# A minibinder for a histidine kinase from Negativicoccus succinicivorans

Target histidine kinase sequence: MAEATKAKALKEYFEANHPGIFQVEEIGDEIHTHVFRSHIQTEGQSLPTALFVDDTIYVMIRVQVATGALKEKNEEQVLTYLNEQNRSYKVFKYFLDEEGNIFLDACVPTTDDDFNPELIRVILDVMVGHLTENYSGLMKKIWA

Starting binder sequence: MKGMTVKEVFEYFLKYYGEFGPLPFLLDRYSAILEAQGVSEEEAEKKLEELRQAYREYRKEKNQ

Structure prediction before any mutation:
Amino acid sequence: MAEATKAKALKEYFEANHPGIFQVEEIGDEIHTHVFRSHIQTEGQSLPTALFVDDTIYVMIRVQVATGALKEKNEEQVLTYLNEQNRSYKVFKYFLDEEGNIFLDACVPTTDDDFNPELIRVILDVMVGHLTENYSGLMKKIWA
Amino acid sequence: MKGMTVKEVFEYFLKYYGEFGPLPFLLDRYSAILEAQGVSEEEAEKKLEELRQAYREYRKEKNQ
């Protein structure tokens, strides 16, 4: 069984096309998880971003959009806004964790044989474009 | 990660996933790891519940 096939292909792709954009770490688990770390720049903010690539059929893209964003007084407002965003866009999903942090995920199902690193880059570009257009609106809901 | 206790796995996840690791994400990843290790469905469910408990204890300690 081929190990870390997608991670190797993705690493080579970004080294060739966007050198230095990701720092890659291997976790050392049985599914050979590689974490590609970077940041998305939007509205003067630097948003931590990670790609999780392993031997499963899923590649996960995750952006940490806001930390400690959910408060008792803004909960309904934020949840309504995030739900509307999730209804409006096909590629990605907002969610909250138990600490009130907001994440933006895209999950890309693909086998080793079907894996296309350029598709991952395209999806990441879509997420960057969305955040560039919509980050300030989300911040207004959080800070209002 | 074969041979590690669930608590050791959780600490390893904190090291690598910290800011990106909400509980459902960690459970999904551990489930895939356990499947790759060849662990029975019954043993996997038990270990996943142990991971949930480790996370809950972690959250209680951080809830200042």

All structures and outcomes described here are predictions from a structural model, plausible but untested by experiment.

## The acidic edges of the site

L23K+Q37H scores far below the starting design, which is the first running best. Binder Q37, in helix 2, had packed against target E30 and hydrogen-bonded to it, while L23 had no steady contact. The model cannot place the variant reliably. Histidine may be a poor substitute for the flexible amide, or lysine may disturb the start of helix 2.

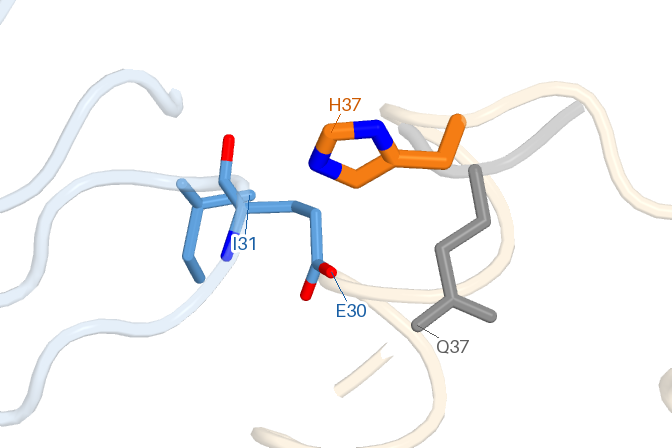
Q37H near target E30 and I31, with the variant laid onto the earlier pose, the old side chain gray, the new one orange and target residues blue. Each close-up shows one of several predicted models, with close polar atoms joined by dashes; a bond that most other predictions lack is treated as absent in the text.

M1Q+R59I underperforms the running best in silico. Binder M1 had rested against target D29 and made a backbone hydrogen bond to E30, while R59, in helix 3, lay against target E98. The variant's position on the target is uncertain, and either change could be responsible.

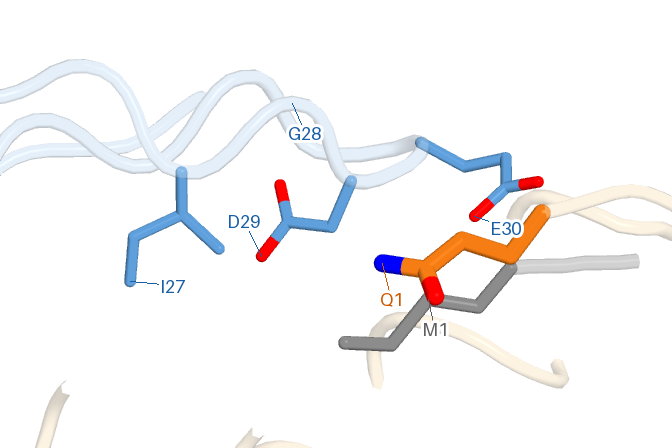
M1Q beside target I27, G28, D29 and E30.

R29K+R59L scores about level with the running best and is not kept. Lysine in helix 2 reproduces the arginine's hydrogen bond to target T33 and salt bridge with D54, suggesting that either positive side chain serves. Binder L59 packs against target E99 instead of E98. Elsewhere, binder P22 meets target D97 and the L23 backbone hydrogen-bonds to E98.

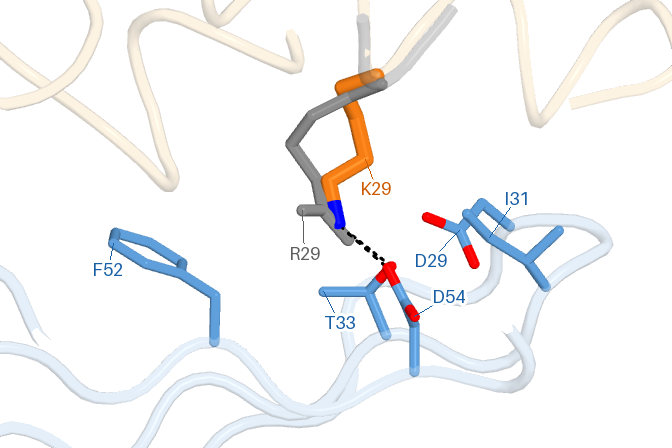
R29K among target D29, I31, T33, F52 and D54.

## The strand surface and its borders

F20I+F25W is computed to be unfavorable. Binder F20, in the loop between helices 1 and 2, had covered target P48, T49, A50, F52 and R62, and F25 had also leaned on F52 and R62. No dependable pose emerges. Branched isoleucine may cover this surface less well than a flat ring, or tryptophan may crowd it.

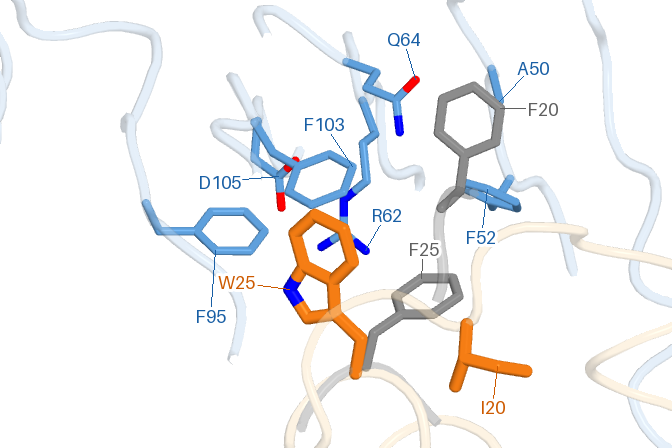
F20I+F25W, laid onto the earlier pose, near target A50, F52, R62, Q64 and F95.

Y55M makes little difference in silico and is set aside. The tyrosine, in binder helix 3, only grazes target E98, and methionine finds no lasting contact. There is apparently little to lose at this position in the current design.

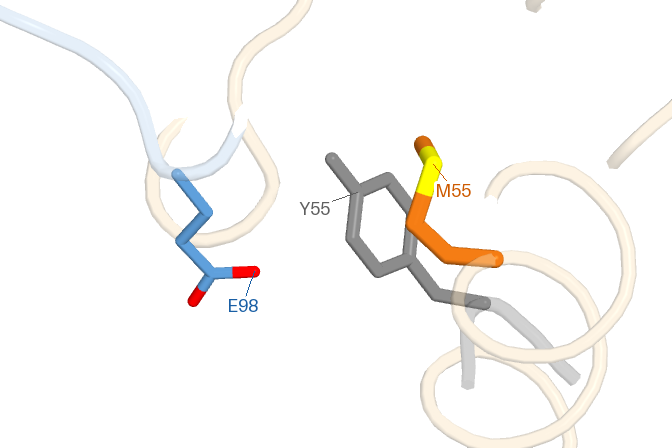
Y55M near target E98.

M1E scores far below the running best. Methionine had packed against target D29 with its backbone bonded to E30, but the glutamate variant has no well-defined pose. This single change shows that the first side chain matters. Loss of nonpolar packing is a likely cause, perhaps aggravated by a negative charge beside two acidic target residues.

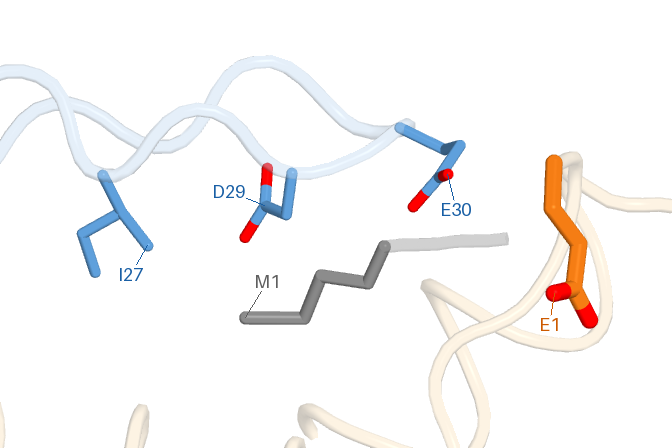
M1E, laid onto the earlier pose, beside target I27, D29 and E30.

Y16K+Y17P is computed to be strongly unfavorable. Both tyrosines, at the end of binder helix 1, had packed on target I27. Y17 also reached target F52, and the Y16 backbone bonded to R37. The model no longer settles on a pose. Proline is a plausible culprit because it removes a ring and disrupts helical hydrogen bonding, though lysine near target R37 could contribute.

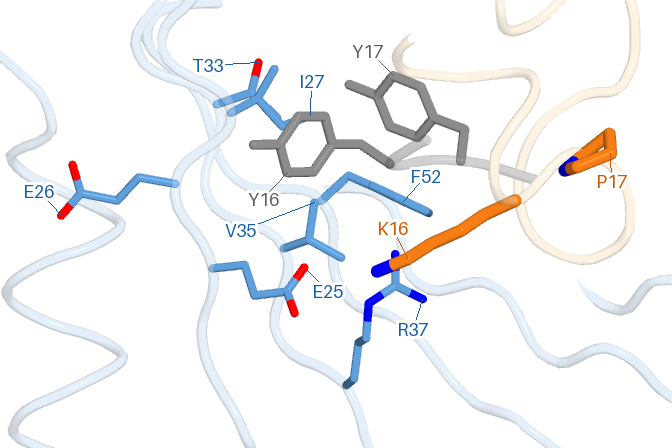
Y16K+Y17P, laid onto the earlier pose, near target I27, V35, R37 and F52.

With A36I+K62F, the design underperforms in silico. Binder A36 had sat against target E30, while K62, in helix 3, only brushed target E99. The variant's placement is doubtful. Isoleucine may be too bulky for the alanine's space, and phenylalanine removes a positive charge near an acidic loop, but the two effects cannot be separated.

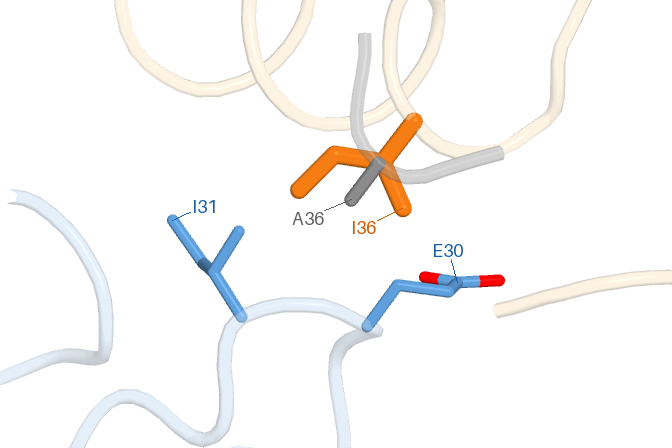
A36I beside target E30 and I31.

## Around target I27 and the central strands

Y16A+R29K outperforms the starting design in silico and becomes the running best. Binder A16 keeps the backbone hydrogen bond to target R37, which needs no particular side chain, and K29 again engages target T33 and D54. Binder positions 16 and 17 both lose their packing on target I27, while E19 gains contact with target Q64 and P22 with D97. Removing a bulky ring may let the neighboring loop settle differently, but neither change is tested alone, so the credit belongs to the pair.

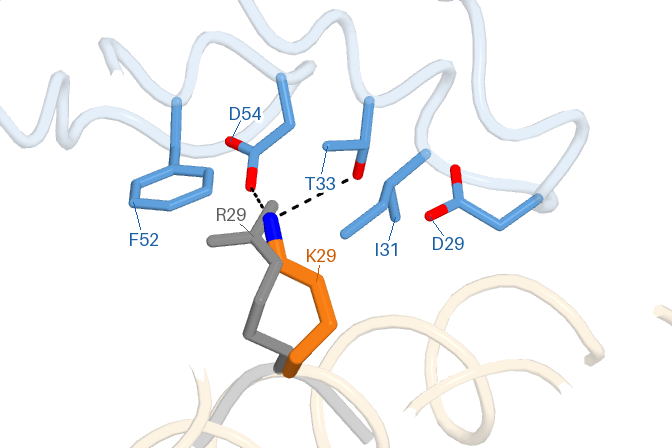
R29K with target T33 and D54, alongside D29, I31 and F52.

Y12F+F20L scores roughly the same as the running best, which stays in place. Without its hydroxyl, binder residue 12 still packs on target I27 but cannot hydrogen-bond to its backbone. L20 keeps target P48 and the contacts with R62, and reaches Q64, but leaves T49, A50 and F52. New packing of binder P22 on target F103 and a salt bridge from binder R59 to target E98 may offset these losses.

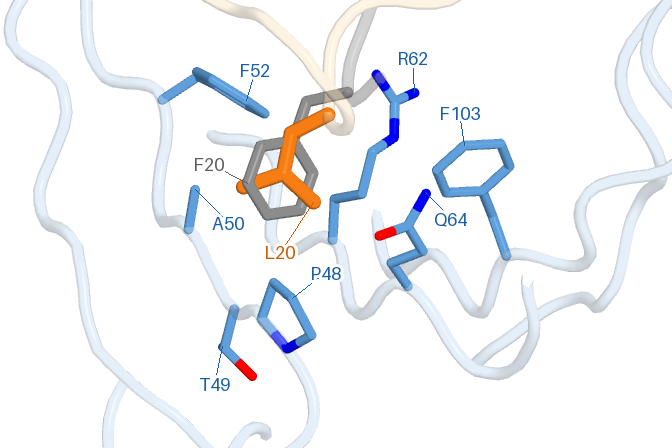
F20L among target P48, T49, A50, F52, R62, Q64 and F103.

M1R+R59E falls far below the running best in silico. Binder M1 had packed on target D29, and R59 in this design forms a salt bridge with target E99. The model finds no convincing arrangement for the variant. Glutamate at 59 would turn attraction into repulsion. Arginine at 1 might seem suited to an acidic loop, yet it too gives up methionine's nonpolar character, so both changes are suspect.

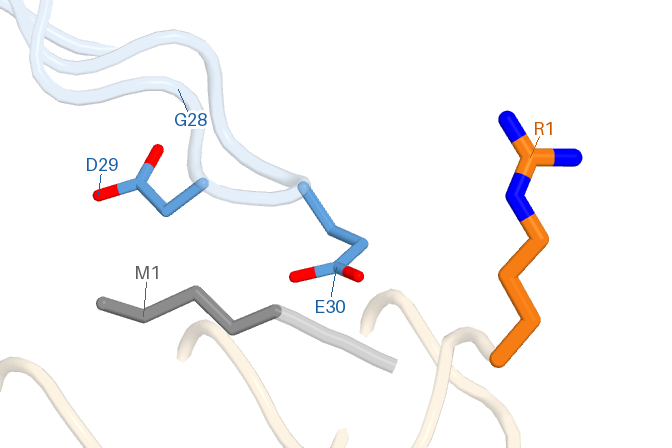
M1R, laid onto the earlier pose, beside target G28, D29 and E30.

Y12R+L51F is computed to be favorable, and both changes join the running best. Arginine in binder helix 1 preserves the tyrosine's packing on target I27 and its hydrogen bond to that residue's backbone, and adds a salt bridge with target E25. Binder E19 and P22 lose touch with target Q64 and D97, respectively. Residue 51, in helix 3, has no steady target contact before or after. The salt bridge is the visible explanation, but an effect of F51 on the binder's own fold remains possible.

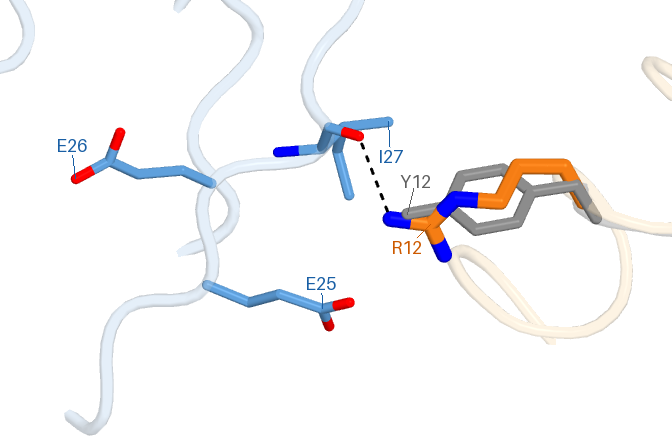
Y12R beside target E25, E26 and I27.

P22T scores above the running best and is carried forward. Proline in the binder's central loop had packed on target F95. Threonine keeps that contact, reaches target F103 and hydrogen-bonds to R62. Its methyl and hydroxyl groups seem well matched to a spot where aromatic rings adjoin an arginine. The gain comes even though binder R12 loses its salt bridge with target E25, and binder L23 and R59 lose hydrogen bonds to target E98.

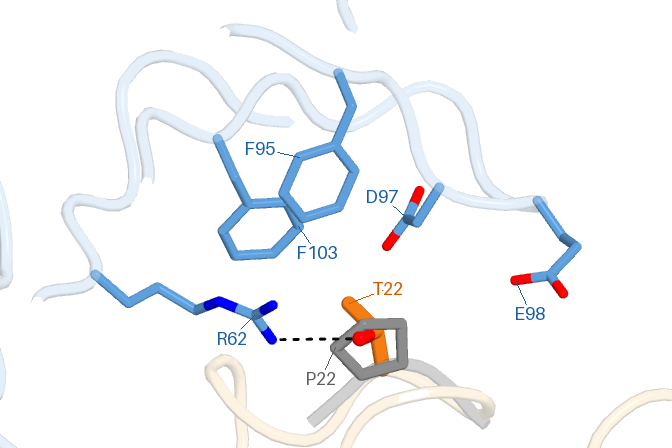
P22T among target R62, F95, D97, E98 and F103.

## The D29–I31 loop and the patch at F52

M1F+L23A is computed to be about neutral and is not adopted. Binder F1 retains the packing on target D29 and the backbone bond to E30, and extends over I27 and G28. Residue 23 only skims target E98 as either leucine or alanine, and binder Y17 gains contact with target V35. Of the replacements tried at position 1, only this nonpolar one appears in a variant that holds its ground, suggesting that packing matters more there than charge.

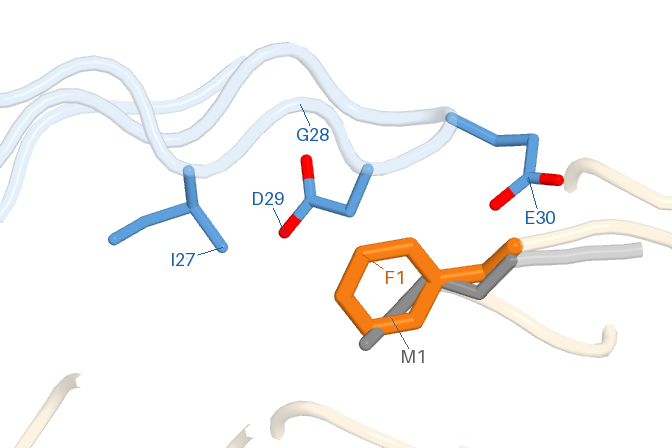
M1F against target I27, G28, D29 and E30.

I33R underperforms the running best by a wide margin in silico. Like isoleucine, the arginine in binder helix 2 packs on target D29 and I31, and it adds a salt bridge with E30. Binder E19 also picks up target P48. However, binder M1 loses its packing on D29, and the backbones of M1 and K2 both release E30. The long, charged side chain seems to displace the binder's N-terminus, at a cost the salt bridge does not repay.

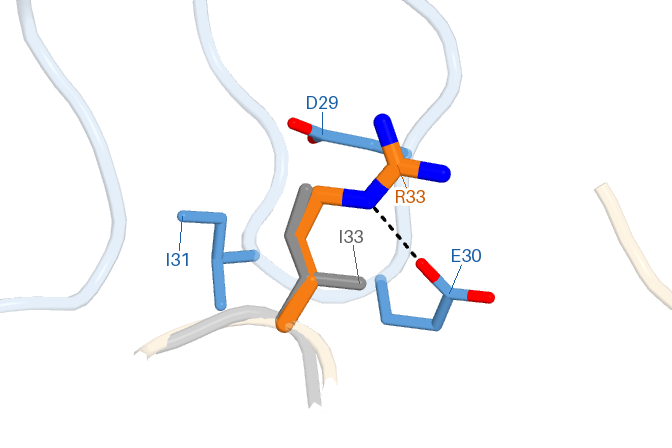
I33R beside target D29, E30 and I31.

F20Q+F25L is computed to be highly unfavorable, leaving the running best unchanged. The pose shifts, and binder Q20 only grazes target Q64, T67, N101 and F103 instead of covering the patch from P48 to R62. L25 keeps target F52 but loses R62. Binder T22 lets go of target R62 and F103, and M1 of D29. New packing of binder R12 on target I27, and of binder F13 on I27 and T33, does not compensate. Since a variant with leucine at 20 was tolerated, polar glutamine is a likely cause, although the smaller residue at 25 may share the blame.

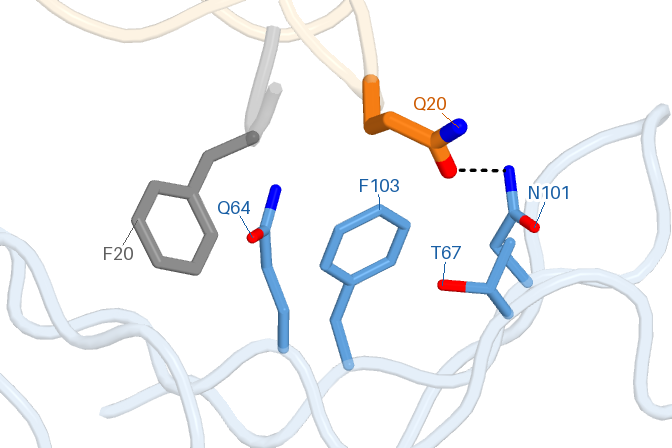
F20Q near target Q64, T67, N101 and F103, with the old binder laid onto the new pose.

## The complete interface

The best design overall carries Y12R+Y16A+P22T+R29K+L51F. It scores far above the starting design, and its interface is predicted with confidence.

Final binder sequence: MKGMTVKEVFERFLKAYGEFGTLPFLLDKYSAILEAQGVSEEEAEKKLEEFRQAYREYRKEKNQ

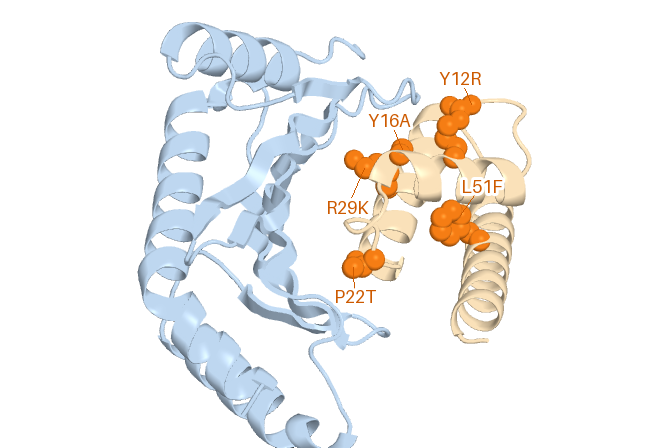
The final complex, with the target pale blue, the binder pale orange and the side chains that differ from the start as orange spheres.

On the target's strands, the predictions favor nonpolar cover around P48, A50, F52 and R62, supplied by binder F20 and F25, with Y17 also on F52. Leucine appears tolerable at 20. Binder position 22 does best with threonine, which both hydrogen-bonds to target R62 and packs on F95 and F103. Alanine suffices at binder position 16, whose backbone meets target R37.

At the target's D29–I31 loop, the predictions favor a nonpolar binder residue 1, backbone hydrogen bonds from residues 1 and 2 to E30, and close packing by binder A32, I33 and A36, with Q37 bonded to E30. A positive side chain at binder position 29 suits target T33 and D54. Binder R59 and K62 pair with target E99, and Y55 now hydrogen-bonds to E98, though variants replacing Y55 or R59 with a nonpolar residue could be neutral. R12 and F51 arrived in a favorable variant, but neither is among the final design's steady contacts.

The predictions argue against a charged residue at binder position 1 and against arginine at 33, even though the neighboring target loop is acidic. On the less certain evidence of paired changes, they also discourage proline at 17, glutamine at 20, replacement of F25, added bulk at 36 and a negative charge at 59.